# Fitting an antibody to a DUF3861 family protein

The surface this antibody covers is largely helical, with a stretch rich in arginine and lysine beside a patch of hydrophobic side chains. It belongs to a DUF3861 family protein from Flavobacteriales. All structures and outcomes here are computed, and none has been checked by experiment.

Target sequence: MGKKSNKYKLSLELIELIRPDNSEYLPIVIEFDNHDNIFKIIERMKKRNRFKTEQQSVEFAIGLKLFSEVMLKNKDNPLFE

Starting antibody Fv: VH: EVQLEQSGAELMKPGASVKISCKATGYENISYLMEWIKQRPGHSLEWIGEIIILVGSTYYNEKVKGKVTFTADASSNTAYMQLSSLTSEDSAVYYCAREDVDDYYWGQGTTLTVSS VL: DIELTQSPATLSVTPGDSVSLSCRASQSVENWLHWYQQKSHESPRLLIKYATTRASGIPSRFSGSGSGTDFTLSINSVETEDFGVYFCQQTGSKVITFGGGTKLDIK

Computed backbone of the complex, before any changes:
């Protein structure tokens, strides 16, 4: 049996560009694994209430988890030196 | 399973500074929040504040502003707490702690004794 | 800050007795209330998380109840290894706080 991870789906959809360019951008959907319960981390960040809005706490927590996983899985990449 | 290993006991003189470390192992994802807690003999636990190891962002209990500075080294998953201008009021056991998926993990504690 | 008030301060019991320890919050913490046991010269040990959920490896004689502002830790049939100090902790606000503790003495 391999290691178990939580499985997540994240979707990004363009609503509006500041400078429209006639292109149509399809939603980006990614599926990824993470050992953390990211929803618990989100709720904990909301309770800490460090930001002007609750949504900023959600944005921060998700961004931090995505960034940290990429960094940890790519420690040898010069981008993270 | 996460383990938190703290640096050893310290005996310090008033006016000095000390730096206590807390290294997380057994779980390679970076903790979002590392908490620091103080316990004086015969007193309850007091939350000092927290740091996000990956980015070094900090939040301090207002009661300790100016006394305590948190830092971190994300590459070694280690958090540090520096106490400055030590007085006998700083004599205590200091704990680091963090929440994981299933538990809330505590370090073994670091005893700080400040005496003249 | 959310103040947690624990009662009683000290409780002396005979092994086999059942006890309840109280923790009251100055304002609602929903279920963000946790219980710890601390023995002499040791770090705290998590017993109950989120008011009612036993932490991994905690005997079933420990149970938690309550929500909002009033919380109870129950120990059914106290054993000699249960002596020590019990703390509640809230993590439902921007500042983490702890109760003053209840000392459980074995007669």
């Amino acid at each position: 049996m391999g290691k178990k991870s939580n499985k997540y789906k994240l979707s990004l959809e363009l609503i509006e560009l500041i400078r429209p360019d006639n292109s149509e951008y399809l939603p980006i959907v990614i599926e990824f694994d993470n050992h953390d319960n990211i929803f618990k981390i989100i709720e904990r960040m909301k309770k800490r209430n460090r930001f002007k809005t609750e949504q900023q706490s959600v944005e921060f927590a998700i961004g931090l988890k995505l960034f940290s996983e990429v960094m940890l899985k790519n420690k040898d990449n010069p981008l993270f030196e | 399973e996460v383990q938190l290993e703290q640096s050893g006991a310290e005996l310090m003189k008033p006016g000095a500074s000390v730096k206590i470390s807390c290294k997380a192992t057994g779980y390679e994802n970076i903790s979002y929040l590392m908490e620091w807690i103080k316990q004086r003999p015969g007193h309850s636990l007091e939350w000092i504040g927290e740091i996000i190891i990956l980015v070094g962002s900090t939040y301090y209990n207002e009661k300790v502003k100016g006394k305590v500075t948190f830092t971190a080294d994300a590459s070694s998953n280690t958090a540090y707490m520096q106490l400055s201008s030590l007085t006998s009021e700083d004599s205590a056991v200091y704990y680091c702690a963090r929440e994981d998926v299933d538990d809330y993990y505590w370090g073994q504690g670091t005893t700080l004794t400040v005496s003249s | 800050d959310i103040e947690l008030t624990q009662s009683p301060a000290t409780l002396s019991v005979t092994p086999g007795d059942s006890v309840s320890l109280s923790c009251r919050a100055s304002q609602s913490v929903e279920n963000w209330l946790h219980w710890y046991q601390q023995k002499s010269h040791e770090s705290p040990r998590l017993l109950i998380k989120y008011a009612t959920t036993r932490a991994s490896g905690i005997p079933s004689r420990f149970s938690g109840s309550g929500s909002g502002t009033d919380f109870t830790l129950s120990i059914n049939s106290v054993e000699t290894e249960d002596f020590g100090v019990y703390f509640c902790q809230q993590t439902g606000s921007k500042v983490i706080t702890f109760g003053g503790g209840t000392k459980l003495d074995i007669k």

Numbering is sequential along each chain. Antibody residues carry VH or VL, and all others are the target's. Each trial modifies the working design, the best so far, and its substitutions carry forward only if the prediction improves.

## Around target Arg48 and Arg50

Trial 1 combines VH Leu33Phe and VH Tyr59Lys, replacing residues that lie against Arg48 and Arg50, respectively. In this variant, predicted binding is weaker than in the starting design. The phenylalanine reaches Met45 as well as Arg48, but the lysine only grazes Arg50, which also loses a hydrogen bond from the VL Lys94 backbone. Trading a ring for a positive charge beside an arginine may be costly.

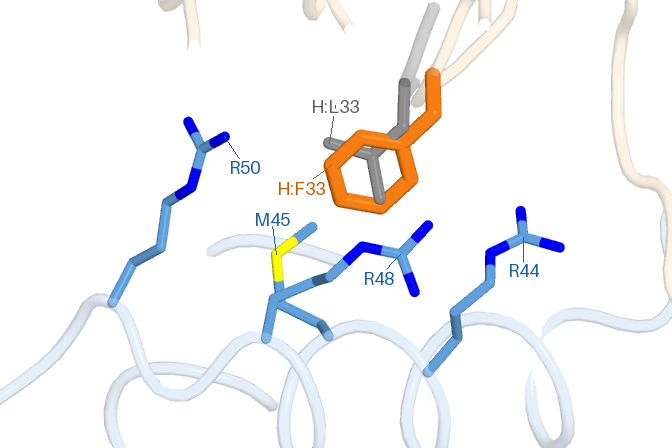
VH Leu33Phe, with the old side chain gray, the new one orange, and target Arg44, Met45, Arg48 and Arg50 blue. Dashes in these pictures mark polar contacts in a single prediction; the text goes by what most predictions agree on, which may be fewer bonds.

Trial 2 makes VH Val55Thr, where the valine brushes Leu64, and VL Ile96Tyr, where the isoleucine rests on Arg48. Following these substitutions, the antibody is predicted to bind more weakly. The variant cannot be placed reliably, so crowding by the larger tyrosine is only a guess.

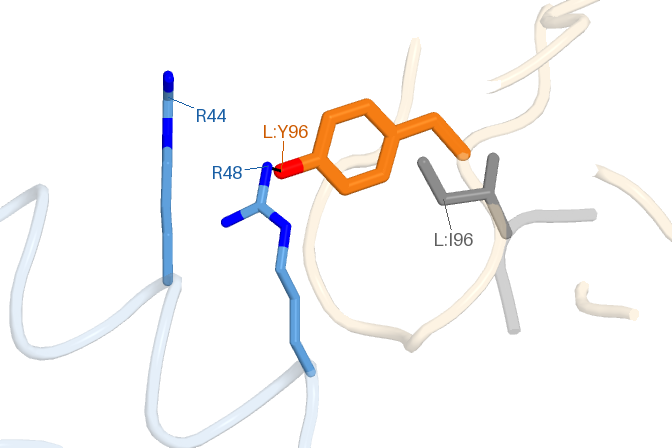
VL Ile96Tyr with target Arg44 and Arg48.

Trial 3 pairs VH Glu50Arg with VL Gly92Arg. The glutamate forms salt bridges with Arg48 and Arg50, while the glycine skims Lys47. With the working design as the baseline, the pair sharply lowers predicted affinity. No dependable pose emerges, plausibly because an attraction gives way to positive charges facing a positive surface.

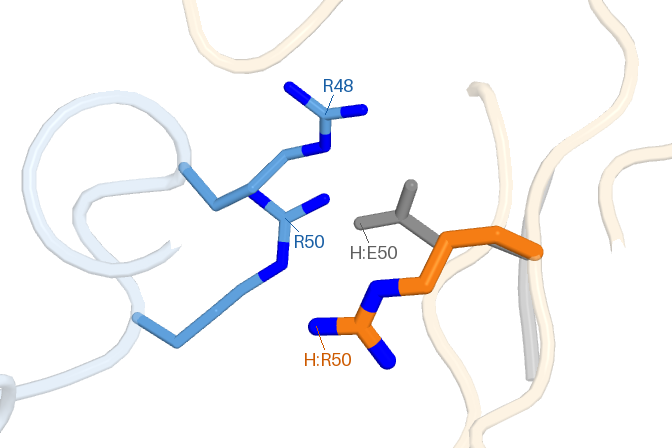
VH Glu50Arg, overlaid on the earlier design's pose, with target Arg48 and Arg50.

Trial 4 tries VH Tyr104Arg, at a position without steady target contact, and VL Ile96Val, which shortens the side chain against Arg48. With both present, the antibody's hold is expected to stay about the same. The arginine finds no lasting partner, the valine just reaches Arg44, and VH Tyr27 leaves His35. The isoleucine's packing appears dispensable.

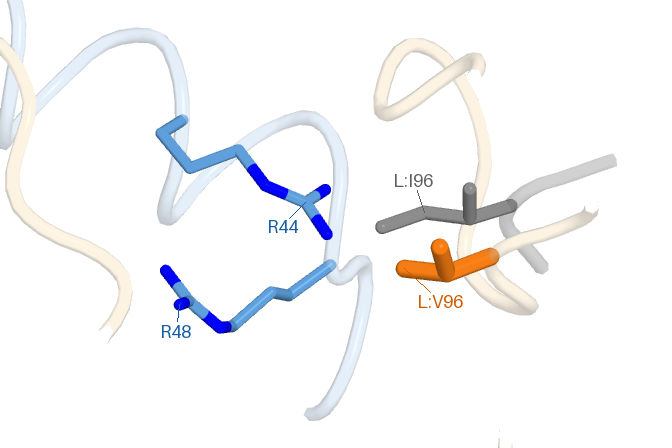
VL Ile96Val with target Arg44 and Arg48.

## The VH loops across the hydrophobic and charged patches

Trial 5 introduces VH Leu54Tyr and VH Glu99Tyr. The leucine nestles among Leu64, Phe67, Ser68 and Met71, and the glutamate forms a salt bridge with Arg44. The variant is modelled as a poorer binder. VH Tyr54 keeps only Ser68 and Met71, while VH Tyr99 touches Arg44 without pairing charges. A branched leucine probably fits this helical patch better than a flat ring, though the two losses are not separated.

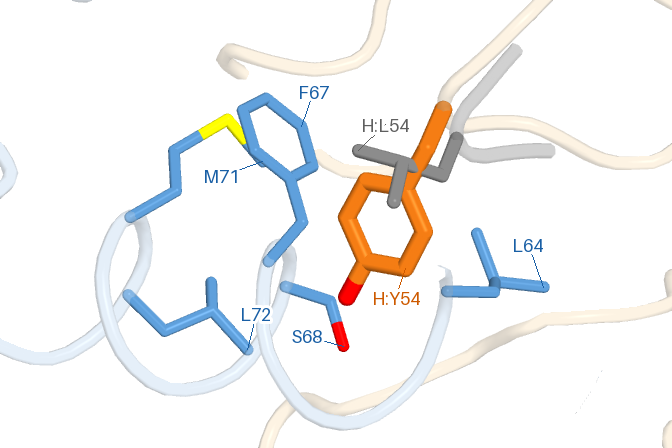
VH Leu54Tyr with target Leu64, Phe67, Ser68, Met71 and Leu72.

Trial 6 makes VH Leu33Pro, replacing the leucine against Arg48, and VH Thr58Ile, at a position with no regular target contact. The pair is predicted to stabilize the complex and joins the working design. The proline grazes Arg44, and the isoleucine stays unengaged. Nearby, VH Ser31 meets Leu64 and hydrogen-bonds to Lys65, while VH Tyr32 gives up Leu64 and hydrogen-bonds to Asp36. Proline restricts the backbone and may reshape CDR-H1 favorably, but either substitution could contribute.

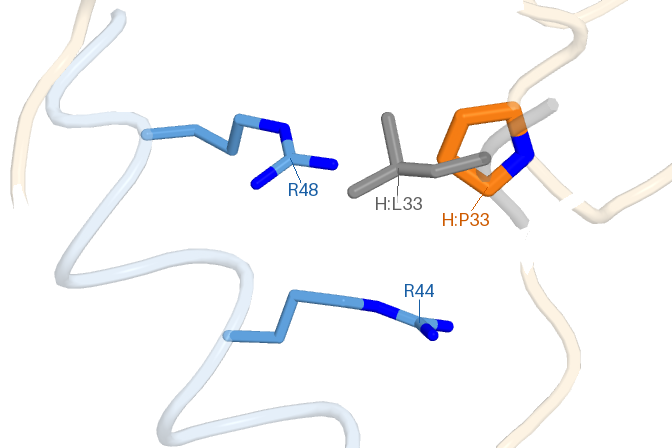
VH Leu33Pro with target Arg44 and Arg48.

Trial 7 combines VH Glu50His and VH Tyr59Gln, changing the acid that bridges Arg48 and Arg50 and the ring against Arg50. In this variant, computed binding is far weaker than in the working design. Its pose is uncertain, but a mostly neutral histidine is unlikely to replace those salt bridges.

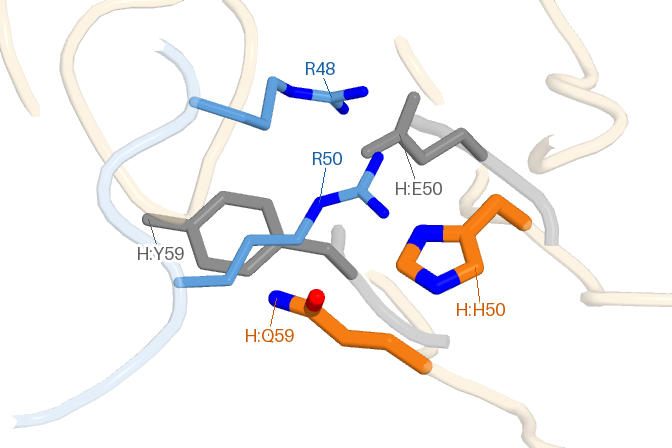
VH Glu50His and VH Tyr59Gln with target Arg48 and Arg50.

Trial 8 tries VH Tyr27Phe and VH Ile52Arg. The tyrosine now lies against Leu72 and Lys75, and the isoleucine against Phe60 and Leu64. Following these substitutions, the antibody is expected to bind much more weakly. No trustworthy pose is found. Burying a charge in a hydrophobic patch seems a likelier cause than removing a hydroxyl.

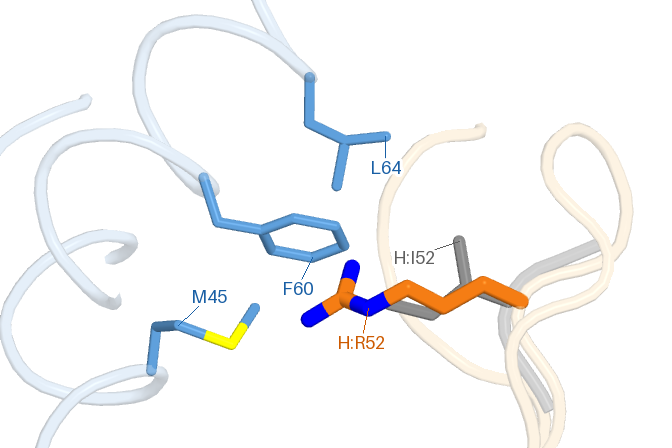
VH Ile52Arg, overlaid on the earlier design's pose, with target Met45, Phe60 and Leu64.

## Where VH and VL meet the basic stretch

Trial 9 pairs VH Glu50Ala, which removes the acid facing Arg48 and Arg50, with VL Lys94Arg, where the lysine's backbone hydrogen-bonds to Lys47 and Arg50. Relative to the working design, predicted affinity drops steeply. The new contacts cannot be assigned. Since arginine offers the same backbone as lysine, the missing acid is the stronger suspect.

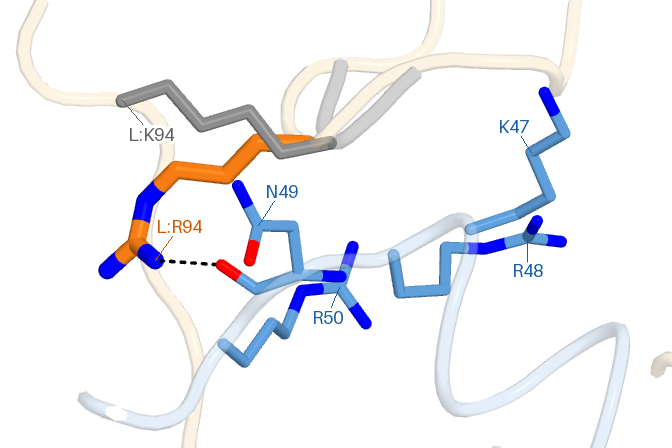
VL Lys94Arg with target Lys47, Arg48, Asn49 and Arg50.

Trial 10 makes VH Ser57Leu and VL Thr91Arg. The serine lightly touches Phe60, as the threonine does Lys47 and Arg48. With both in place, the modelled hold stays roughly level. The leucine settles against Phe60, while the arginine brings a like charge near Arg48. A packing gain may offset repulsion, or neither may matter much.

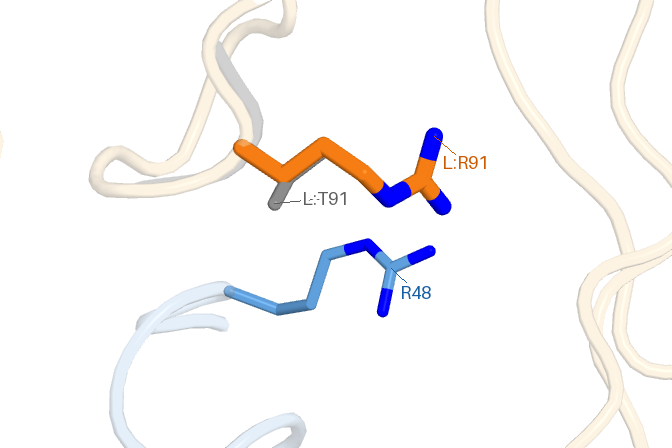
VL Thr91Arg with target Arg48.

Trial 11 introduces VH Glu99Ala, at the salt bridge to Arg44, and VL Ile96Met, at the contact with Arg48. The variant is predicted to bind about as well as the working design. The alanine only skims Arg44 and Arg48, and the methionine Arg48. This salt bridge apparently adds little, unless the methionine compensates in a way the contacts do not show.

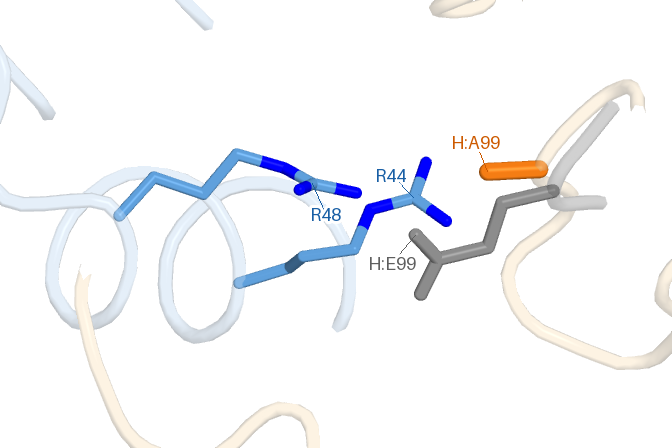
VH Glu99Ala with target Arg44 and Arg48.

Trial 12 combines VH Tyr32Arg and VH Pro33Arg. The tyrosine rests on Asp36 and hydrogen-bonds to it, and the proline brushes Arg44. The computed outcome is a greatly destabilized complex. There is no reliable pose, but long, positive side chains could both distort the loop and repel the nearby target arginines.

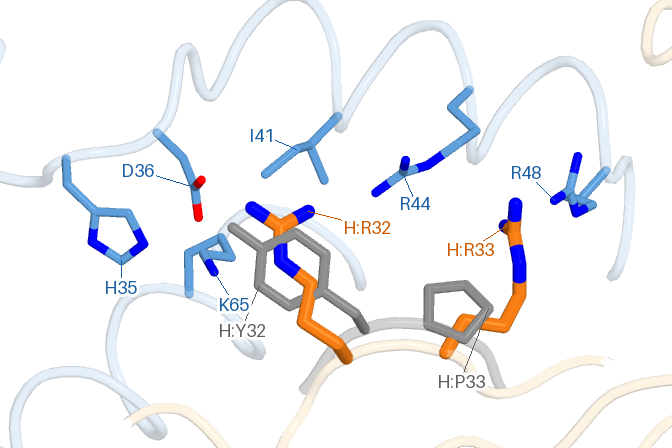
VH Tyr32Arg and VH Pro33Arg, overlaid on the earlier design's pose, with target His35, Asp36, Ile41, Arg44, Arg48 and Lys65.

Trial 13 tries VH Glu50Val and VH Glu99Asp. The first glutamate pairs with Arg48 and Arg50, the second with Arg44. In this variant, predicted binding is much weaker than in the working design. The pose is unresolved. Because alanine appears tolerated at VH position 99, the loss of VH Glu50 probably dominates.

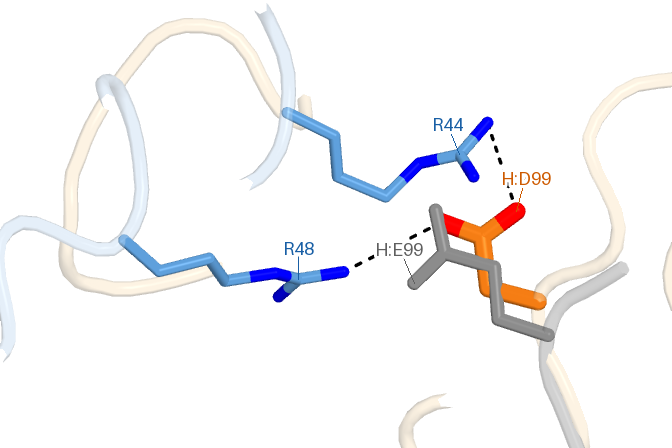
VH Glu99Asp with target Arg44 and Arg48.

Trial 14 makes VH Tyr59Asn, removing the ring against Arg50, and VL Ser93Gln, where the serine grazes Lys47 and Arg48. Following these substitutions, the antibody is predicted to bind far more weakly. Both new residues keep the old partners. VH Ser57 gains a hydrogen bond to Arg50, while VL Lys94 loses its own and leans on Arg48. The ring's broad face may matter, but these shifts hardly explain so large a drop.

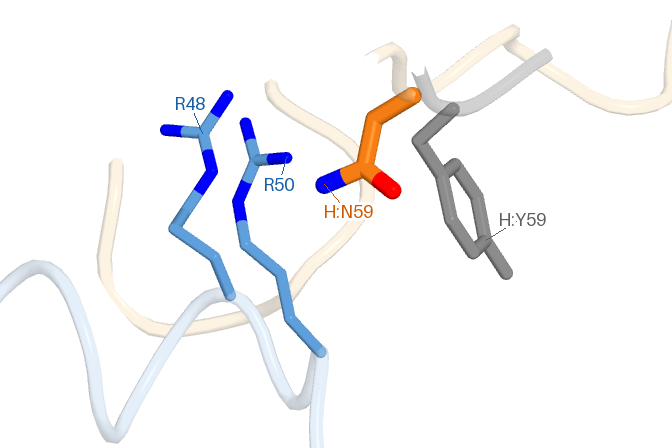
VH Tyr59Asn with target Arg48 and Arg50.

## CDR-H1 along the Lys65 helix

Trial 15 pairs VH Asn29Asp, at a position lacking steady contact, with VL Lys94Ser, where the backbone bonds to Lys47 and Arg50. Against the working design, the pair raises predicted affinity and is kept. The aspartate forms a salt bridge with Lys65 and touches Leu72, despite lying near Asp36, and VH Glu28 now pairs with Lys75. The serine preserves the backbone bonds. New salt bridges and less positive charge could both help.

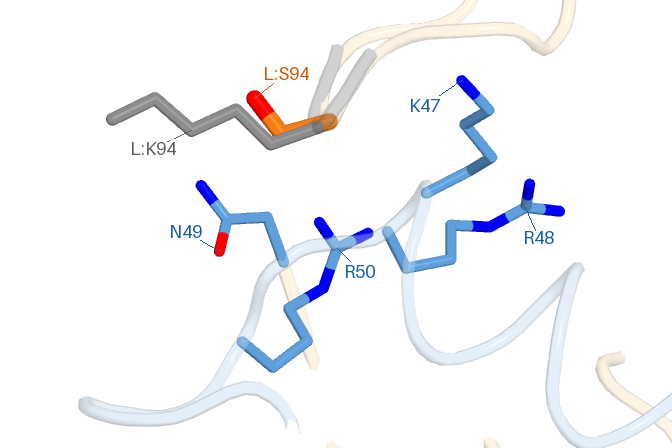
VL Lys94Ser with target Lys47, Arg48, Asn49 and Arg50.

Trial 16 introduces VH Ile30Thr and VH Tyr104Phe. The isoleucine lies against Met71, while the tyrosine has no consistent partner. With both present, the antibody's hold is expected to tighten, and they carry forward. Neither new residue steadily touches the target, so the contacts leave this gain unexplained.

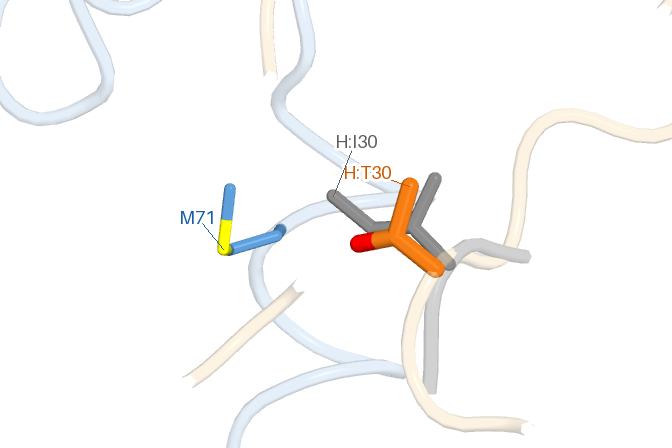
VH Ile30Thr with target Met71.

## The whole interface

The best design comes from trial 16 and is predicted to bind far better than the start, with a confidently modelled interface. It carries Asn29Asp, Ile30Thr, Leu33Pro, Thr58Ile and Tyr104Phe in VH, and Lys94Ser in VL.

Final sequence: VH: EVQLEQSGAELMKPGASVKISCKATGYEDTSYPMEWIKQRPGHSLEWIGEIIILVGSIYYNEKVKGKVTFTADASSNTAYMQLSSLTSEDSAVYYCAREDVDDFYWGQGTTLTVSS VL: DIELTQSPATLSVTPGDSVSLSCRASQSVENWLHWYQQKSHESPRLLIKYATTRASGIPSRFSGSGSGTDFTLSINSVETEDFGVYFCQQTGSSVITFGGGTKLDIK

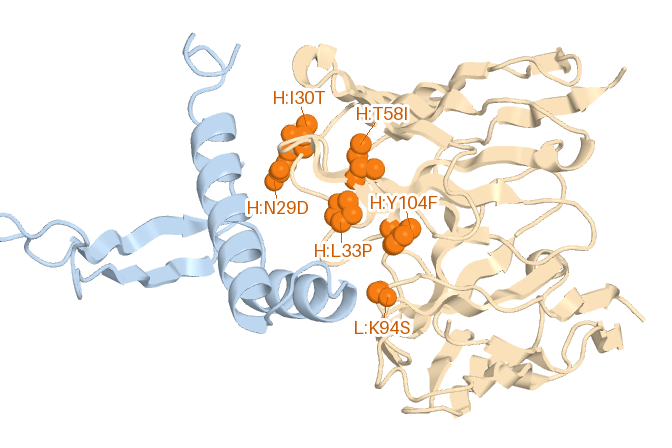
The final complex, with the target pale blue, the antibody pale orange and side chains that differ from the start as orange spheres.

The predictions favor acids placed against this target's basic residues. VH Glu50, facing Arg48 and Arg50, is the clearest case: every variant lacking it fares far worse, although each also carries another substitution. VH Glu28, VH Asp29, VH Glu35, VH Asp102 and VL Glu30 add further salt bridges, while the acid at VH position 99 looks less essential.

They also favor aliphatic side chains at VH positions 52 and 54 against the patch around Leu64, and tyrosines at VH positions 32 and 59 beside Asp36 and Arg50. A compact proline suits VH position 33, and serine suffices at VL position 94, which bonds through its backbone. The changes to avoid are those that accompany predicted losses: removing VH Glu50 or VH Tyr59, placing arginine at VH positions 32, 33 or 52, and putting bulky rings at VH positions 33 and 54 or VL position 96.